Scientist: Here are the two sequences for our discussion, the target first and then the antibody Fv, heavy chain before light.
Target, a cation transport ATPase from Spirochaetaceae, possibly only one domain of it: MNNERTTAILDVDGATCTSCVYTIEHVGKRIKGVNDVYVDRASHQIQLDYDGNPDTVEKLITVVQRIGYNARLQQ
Starting binder: VH: QVQLQQSGAEVMKPGASVKISCKGTGYTFTYYITEWVKQRPGHGLERIGEIFPEFGFTNYNEKFRGKATFTADKSSKTAYMQLSSLTSEDSAVYYCARRIPPLSFVRYWGQGTSVTVSS VL: DVLMTQTPLSLPVSLGDQASISCRSSQSLLYSDGNSEFEWYLQKPGQSPKLLIYKASNRASGVPDRFSGSGSGTDFTLKISRVEAEDLGVYYCFQSYELPATFGGGTKLEIK

Computed backbone of the complex, before any changes:
């Protein structure tokens, strides 16, 4: 059983509005496997602290898309 | 063609509550953000807040916390705003506006709902 | 709250004139990438507001090119190169950079 926390960075196309940032962070934090979500508006990035499961990343990308932005996992 | 249809005008007594609806048609998506806006003569436009129905998420301008309550029915693409404890300051035209992916930078507006609170 | 101050409150024009409407925010709306979460709306009499400009300078679909938005940070301008009758109404600026998102007080464009 692996309890390790993993960090990922996602790139977001374009600047996000403040209400969208708030929604991404609060809804994203409710995803199973997510420990924390931070949207860096200046760099157009999302910092994800999570369980390392690729499905967790995919769910966050879906949330971002449903708000109206595109997000991609950074290499 | 995206269209937002709001419920009809309301004439209310002070202290009552009113519920305004906003139904979307002309798009296939069931996930959307609905924003609510108040317009009172001499006060311009004031944003009340928003609801994201898919996630049960609401965000209110603090000025309207306790005054406005947002709900939604995703299957009918209908959002609701209830205004409680009505006073003459609540007399206004209320608009809904929606952001629908992938066009979330473009807002579609309802026709407005007039609420008149008469003494 | 971010206060959005529009000037002038009323702008009388003749058809064909150039019009210029200003909006000043009480704090910067500028991201480091040069974009601003700033919009212009037009509300014609008896109608709902309609988006004209998003992110300070981008025309919304169907908006004539006689409308142009400019500015960044705290100072924004909407210009109409040749006013037509359908341009009359109240213009609002709007910021979504900081919660709560706020509108300006409006500028009424009307015939002289």
């Amino acid at each position: 059983m692996n309890n390790e926390r993993t960090t990922a960075i996602l790139d977001v196309d374009g600047a996000t509005c403040t209400s969208c940032v708030y929604t991404i962070e609060h809804v994203g934090k409710r995803i199973k496997g997510v420990n924390d979500v931070y949207v860096d508006r200046a760099s157009h990035q999302i910092q994800l602290d999570y369980d390392g499961n690729p499905d967790t990343v995919e769910k966050l990308i879906t949330v971002v898309q449903r708000i109206g932005y595109n997000a991609r996992l950074q290499q | 063609q995206v269209q937002l249809q709001q419920s009809g005008a309301e004439v209310m007594k002070p202290g009552a509550s009113v519920k305004i609806s906003c139904k979307g048609t002309g798009y296939t998506f069931t996930y959307y953000i609905t924003e609510w806006v108040k317009q009172r003569p001499g006060h311009g436009l004031e944003r009340i807040g928003e609801i994201f129905p898919e996630f049960g998420f609401t965000n209110y301008n603090e000025k309207f916390r306790g005054k406005a309550t947002f709900t939604a029915d995703k299957s009918s693409k209908t959002a609701y705003m209830q205004l409680s404890s009505l006073t003459s300051e609540d007399s206004a035209v209320y608009y809904c506006a929606r952001r629908i992916p992938p066009l979330s930078f473009v807002r579609y507006w309802g026709q407005g709902t007039s609420v008149t609170v008469s003494s | 709250d971010v206060l959005m101050t529009q000037t002038p409150l009323s702008l009388p024009v003749s058809l064909g004139d150039q019009a210029s409407i200003s909006c000043r925010s009480s704090q910067s709306l500028l991201y480091s990438d040069g974009n601003s979460e700033f919009e212009w709306y037009l509300q014609k009499p008896g109608q709902s507001p309609k988006l004209l400009i998003y992110k300070a300078s981008n025309r919304a679909s169907g908006v004539p090119d006689r409308f142009s938005g400019s500015g960044s940070g705290t100072d924004f301008t909407l210009k109409i190169s040749r006013v037509e009758a359908e341009d009359l109404g109240v213009y609002y600026c709007f910021q979504s950079y900081e919660l709560p998102a706020t509108f300006g007080g409006g500028t009424k464009l009307e015939i002289k």
Where does the antibody sit?

Colleague: On a face built from two helices and the loops beside them. The heavy chain covers Tyr22, Thr23, Val27, Arg30, Val63, Arg66 and Ile67, while the light chain covers Ala15 to Ser19 and Arg41 to His44. Greasy patches therefore lie among three arginines. I mark binder residues H: or L: and count them sequentially along each chain; residues without a prefix are the target's. All the structures and outcomes here are computed, not measured, so whether any design really binds is unknown.

Scientist: The first trial makes the edit H:Pro101→Glu, in CDR-H3. How does it fare?

Colleague: It scores below the starting design, which stays the current lead. H:Pro101 only grazes Gln65, Arg66 and Gly68, and H:Glu101 has no reliably placed contacts to read. An acid near Arg66 sounds attractive, but the charge evidently doesn't pay here, and the contacts don't say why.

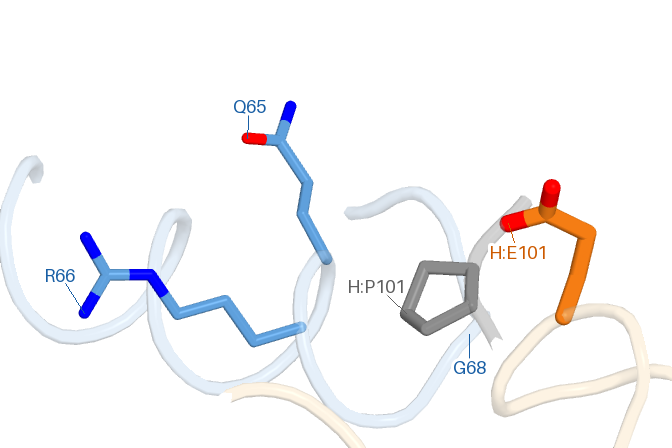
H:Pro101→Glu, with the variant laid onto the earlier design's pose: old side chain gray, new one orange, and target residues Gln65, Arg66 and Gly68 blue. In every panel, a dashed line is a polar contact in that particular model; the text goes by what most predictions agree on, which may be fewer bonds.

Scientist: Next, H:Phe55→Ile, in CDR-H2. What happens?

Colleague: Predicted affinity decreases, and the lead is unchanged. H:Phe55 rests against Val27 and Val63, and its backbone hydrogen-bonds to Arg30. The model doesn't place H:Ile55 with confidence. A likely reason is size: isoleucine is greasy too, but smaller than phenylalanine.

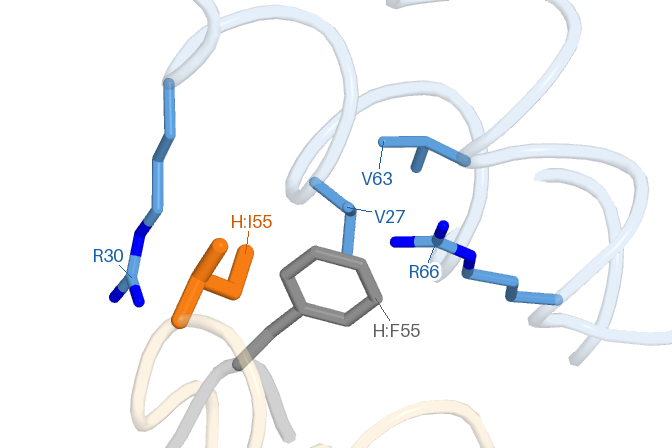
H:Phe55→Ile, shown with target residues Val27, Arg30, Val63 and Arg66.

Scientist: And H:Phe55→Met, at the same position?

Colleague: This one scores level with the current lead, so it isn't carried forward. H:Met55 keeps everything H:Phe55 had: Val27, Val63 and the backbone hydrogen bond to Arg30. Elsewhere, L:Tyr31 gains contacts with Arg41 and His44, while H:Phe52 loses Thr23 and L:Ser96 loses its backbone hydrogen bond to Thr18. Methionine is probably long and greasy enough to stand in for the ring.

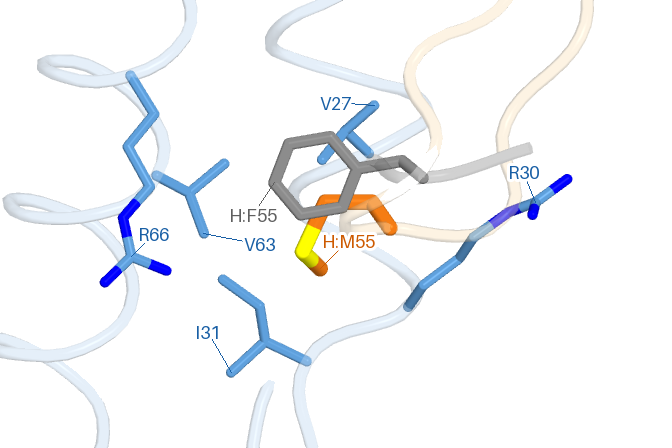
H:Phe55→Met, shown with target residues Val27, Arg30, Ile31, Val63 and Arg66.

Scientist: One residue along in CDR-H2, the edit is H:Gly56→Asp. Outcome?

Colleague: It scores far above the current lead and replaces it. H:Gly56 has no steady contact with the target, and H:Asp56 merely brushes Arg30. Around it, H:Phe55 now also reaches Ile67, and H:Pro102 settles against Gly68 and Tyr69. A negative charge near Arg30 may help, though so slight a contact doesn't account for so large a gain.

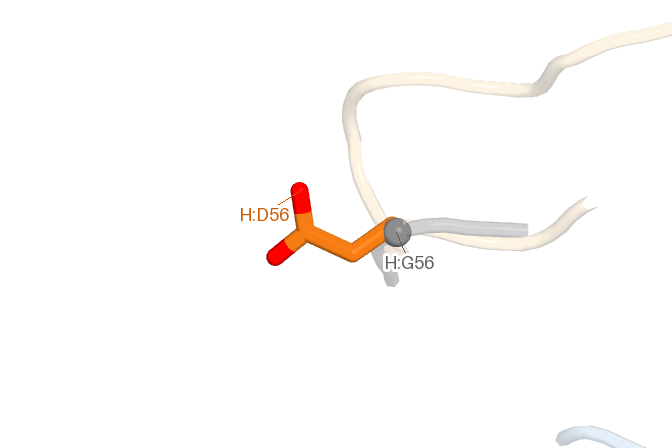
H:Gly56→Asp, with no target residue close enough to be drawn.

Scientist: Now the light chain: L:Ser96→Leu, in CDR-L3, on the new lead.

Colleague: Predicted affinity decreases, so H:Asp56 stays without it. L:Ser96 offers a backbone hydrogen bond to Thr18; L:Leu96 only skims Cys17 and Ser19. H:Phe52 gains Arg66, but H:Phe55 loses Ile67, H:Arg99 loses its hydrogen bond to Ser19, and H:Pro102 loses Gly68. Perhaps the larger side chain crowds this spot and unsettles its surroundings.

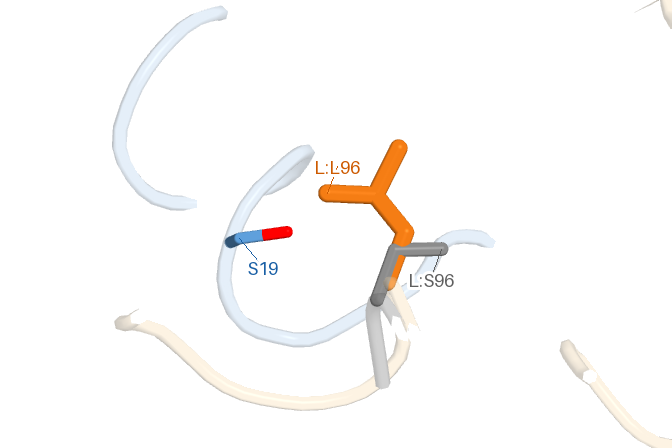
L:Ser96→Leu, with the old binder laid onto the new pose and target residue Ser19 drawn.

Scientist: The next trial moves to CDR-H1, with H:Ile33→Tyr.

Colleague: It scores above the current lead and takes its place. H:Ile33 makes no steady contact. H:Tyr33 hydrogen-bonds through its side chain to the backbone of Ser19 and to Thr23. H:Pro101 also gains a backbone hydrogen bond to Tyr69, while L:Ser32 gives up one to His44. Tyrosine's polar hydroxyl likely suits this polar stretch better than a purely greasy side chain.

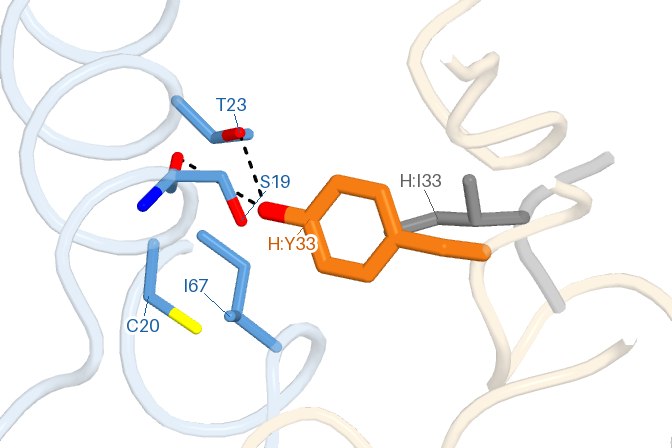
H:Ile33→Tyr, shown with target residues Ser19, Cys20, Thr23 and Ile67.

Scientist: Same position, now H:Tyr33→Asp. Does another polar side chain serve?

Colleague: No: it scores far below the current lead, and H:Tyr33 stays. H:Asp33 has no steady contact, so the hydrogen bonds to Ser19 and Thr23 vanish. H:Phe55 and H:Pro101 both lose Ile67, and H:Arg99 loses Ser19. New contacts from H:Asp56 to Arg30, H:Pro101 to Arg66 and H:Ser104 to Gly68 don't make up for it. Aspartate is polar but much shorter, which may be why it falls short.

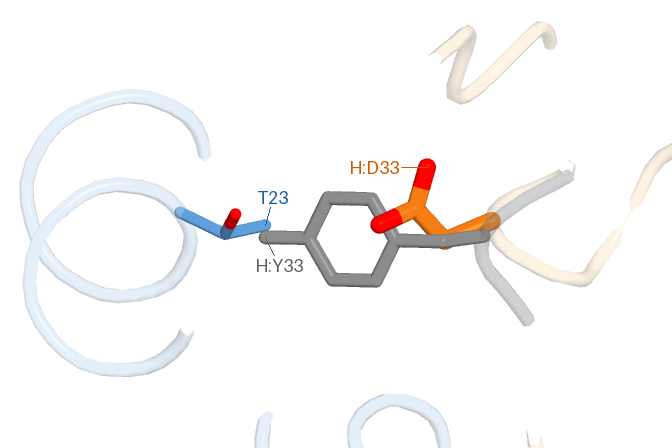
H:Tyr33→Asp, with the old binder laid onto the new pose and target residue Thr23 drawn.

Scientist: What about L:Asp33→Glu, in CDR-L1?

Colleague: Its score matches the current lead's, so the lead doesn't change. L:Asp33 just touches Ala15, whereas L:Glu33 packs against Ala15 and His44 and hydrogen-bonds to His44. Those extra contacts bring no predicted benefit. The acid is kept either way, and the cost of holding a longer, more flexible side chain still might cancel the gain.

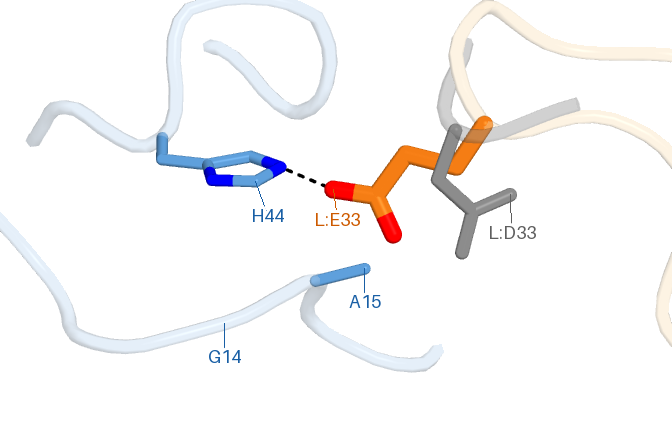
L:Asp33→Glu, shown with target residues Gly14, Ala15 and His44.

Scientist: Back in CDR-H3, the edit is H:Pro101→Met.

Colleague: Predicted affinity decreases sharply, and the proline stays. In this lead H:Pro101 sits against Ile67 and has its backbone hydrogen bond to Tyr69. No dependable contacts can be read for H:Met101. Since glutamate also scores lower here, neither charge nor greasiness seems to be the key; proline's stiffness may be.

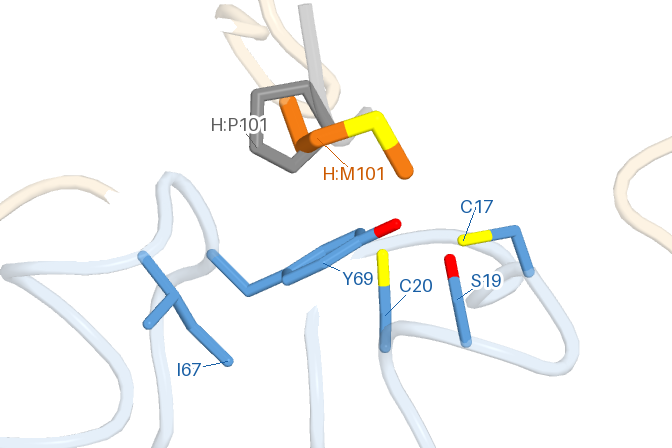
H:Pro101→Met, shown with target residues Cys17, Ser19, Cys20, Ile67 and Tyr69.

Scientist: Then H:Asn59→Trp, at the edge of CDR-H2's contacts.

Colleague: It scores below the current lead, which stands. H:Asn59 lightly touches Ser19 and Tyr22, while H:Trp59 packs firmly on Tyr22. So the local contact grows as the predicted affinity falls. Tryptophan's bulk may cost more than the added contact returns.

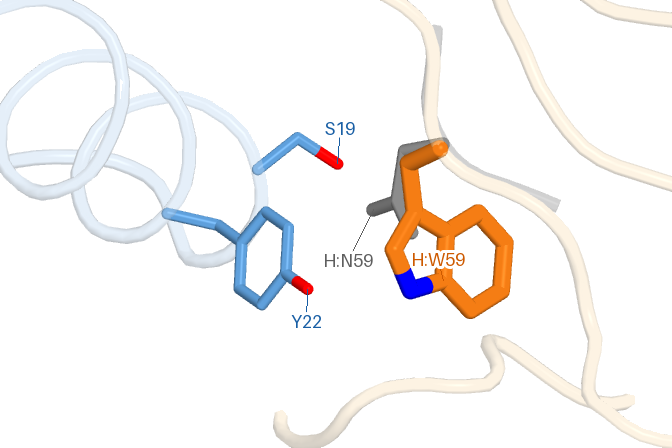
H:Asn59→Trp, shown with target residues Ser19 and Tyr22.

Scientist: H:Phe55 again, this time H:Phe55→Gly.

Colleague: This scores far below the current lead, so phenylalanine stays. H:Phe55 now packs on Val27, Val63, Arg66 and Ile67, alongside its backbone hydrogen bond to Arg30. With H:Gly55, the model gives no trustworthy placement. Glycine has no side chain to fill the greasy patch, which probably explains much of the drop.

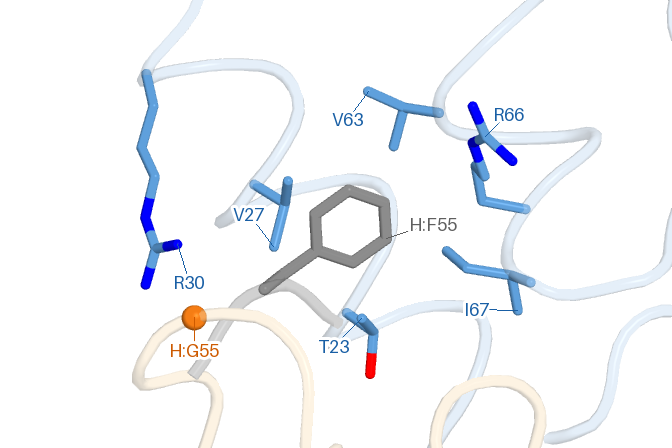
H:Phe55→Gly, with the variant laid onto the earlier design's pose and target residues Thr23, Val27, Arg30, Val63, Arg66 and Ile67 drawn.

Scientist: And H:Phe55→Lys, which does have a long side chain?

Colleague: Predicted affinity again decreases by a wide margin, and the lead holds. The contacts at stake are the same, and H:Lys55 can't be placed reliably. Length alone doesn't rescue it: a positive charge is likely a poor match for Val27, Val63 and Ile67, with Arg30 and Arg66 nearby.

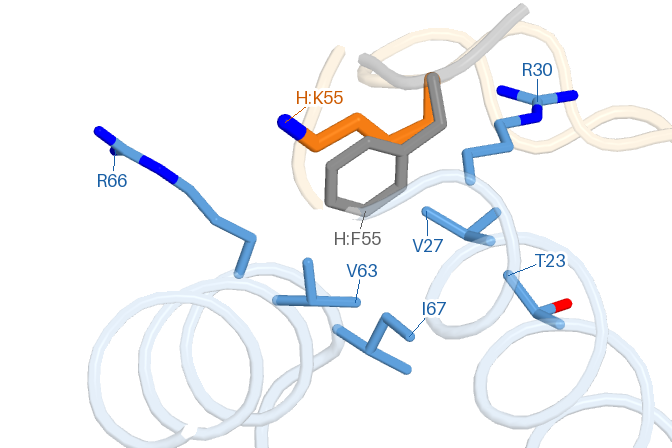
H:Phe55→Lys, with the variant laid onto the earlier design's pose and target residues Thr23, Val27, Arg30, Val63, Arg66 and Ile67 drawn.

Scientist: The next edit is H:Arg107→Asp, in CDR-H3.

Colleague: It scores above the current lead and becomes the new one. Neither H:Arg107 nor H:Asp107 steadily touches the target. Elsewhere, H:Tyr33 gains packing on Ser19 and L:Asp33 forms a salt bridge with Arg41. In exchange, L:Tyr31 loses Arg41, L:Leu99 loses Ser19, and L:Ser96 loses its backbone hydrogen bond to Thr18. Swapping a positive charge for a negative one may suit an arginine-rich face, but no direct contact shows it.

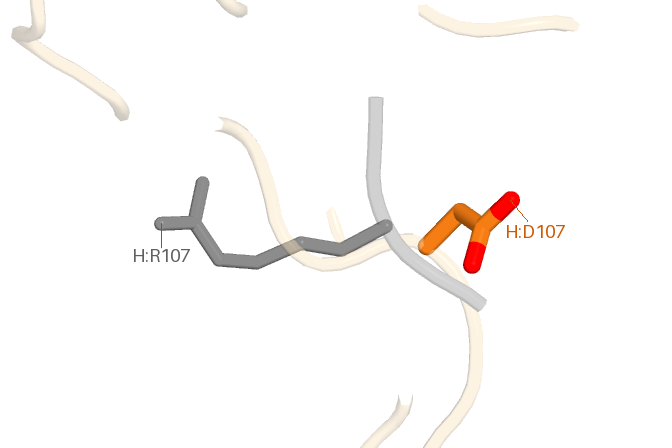
H:Arg107→Asp, with no target residue close enough to be drawn.

Scientist: H:Asn59→Trp comes up again, now on this lead. Same question.

Colleague: It scores below the current lead here too, and asparagine stays. H:Asn59 grazes Tyr22; H:Trp59 packs on it. L:Tyr31 gains Ala15, Thr16 and Arg41, but H:Phe52 loses Ile67, H:Ser104 loses Cys17, and L:Asp33 loses its packing on Arg41. Bulk again looks like the likeliest problem.

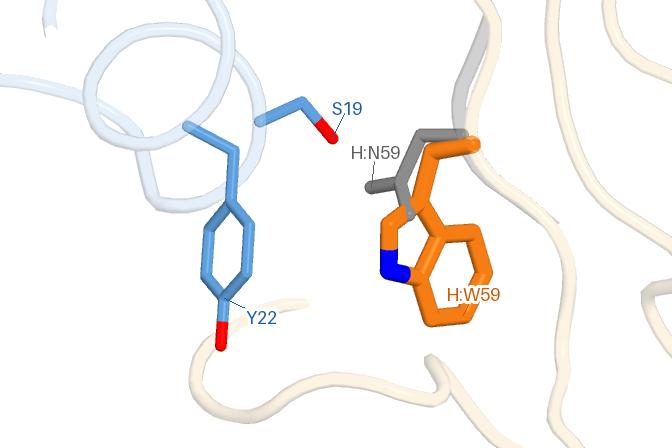
H:Asn59→Trp on the later lead, shown with target residues Ser19 and Tyr22.

Scientist: Next, H:Tyr33→Ile, which puts the starting residue back.

Colleague: Predicted affinity decreases, so tyrosine stays. H:Ile33 has no steady contact, and the links to Ser19 and Thr23 go. H:Glu50 and H:Arg99 also lose their hydrogen bonds to Ser19, and H:Ser104 loses Cys17, though H:Pro102 gains Tyr69. Isoleucine can't form side-chain hydrogen bonds, which fits the drop.

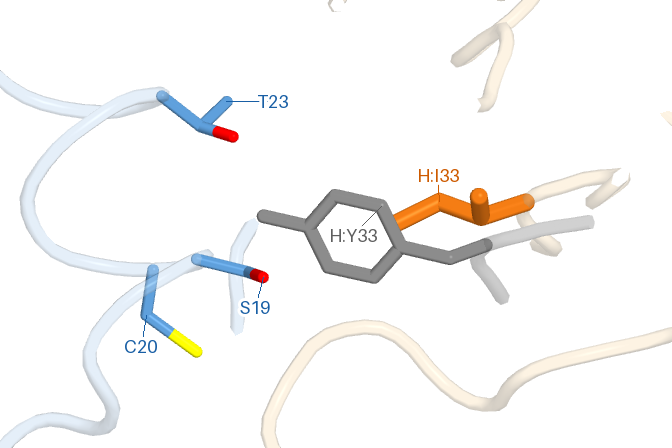
H:Tyr33→Ile, shown with target residues Ser19, Cys20 and Thr23.

Scientist: And L:Ser32→Thr, in CDR-L1?

Colleague: No real difference: it scores about even with the current lead and isn't adopted. Both side chains only brush Ala42. They are similar in size and polarity, so a small effect is unsurprising.

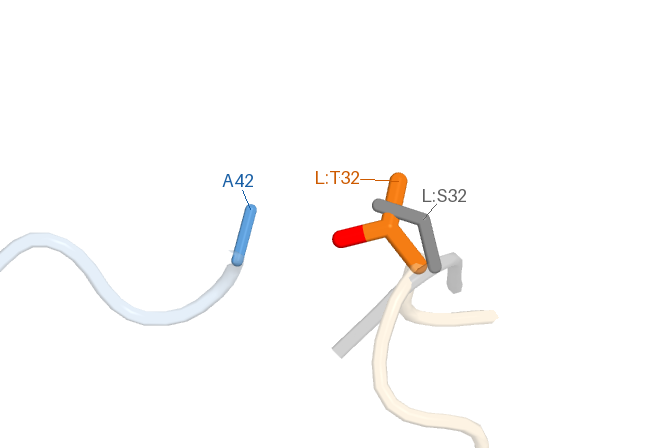
L:Ser32→Thr, shown with target residue Ala42.

Scientist: Which design ends up best?

Colleague: The one carrying H:Ile33→Tyr, H:Gly56→Asp and H:Arg107→Asp. It scores far above the starting design, and its interface is modelled with confidence.
Final binder: VH: QVQLQQSGAEVMKPGASVKISCKGTGYTFTYYYTEWVKQRPGHGLERIGEIFPEFDFTNYNEKFRGKATFTADKSSKTAYMQLSSLTSEDSAVYYCARRIPPLSFVDYWGQGTSVTVSS VL: DVLMTQTPLSLPVSLGDQASISCRSSQSLLYSDGNSEFEWYLQKPGQSPKLLIYKASNRASGVPDRFSGSGSGTDFTLKISRVEAEDLGVYYCFQSYELPATFGGGTKLEIK

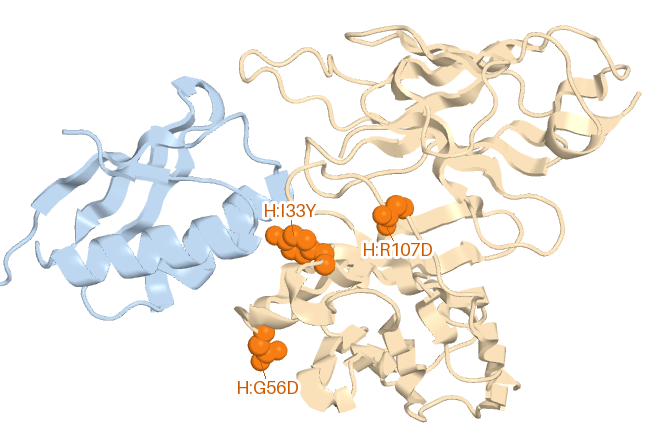
The whole final complex, target pale blue and binder pale orange, with the side chains that differ from the start as orange spheres.

Scientist: So what does this target want from a binder?

Colleague: The predictions favor a large, greasy side chain at H:55, against Val27, Val63 and Ile67. Phenylalanine serves, and methionine matched it in the starting design; isoleucine, glycine and lysine all score lower. At H:33 they favor tyrosine, which hydrogen-bonds to Ser19 and Thr23, over isoleucine or aspartate.

Acids suit the arginines. In the final model H:Glu54 pairs with Arg66, and L:Asp33 and L:Glu37 pair with Arg41, although H:54 and L:37 were never varied. Aspartate at H:56 and H:107 helps for reasons the contacts leave unclear. An acid isn't welcome everywhere, as H:33 and H:101 show.

Keep proline at H:101, since glutamate and methionine both score lower. Avoid bulk at H:59 and L:96, where tryptophan and leucine, the only replacements tried, lower the predicted affinity. L:32 and L:33 tolerate close relatives. And don't judge an edit by its new contacts alone: H:Trp59 gains packing and still scores lower.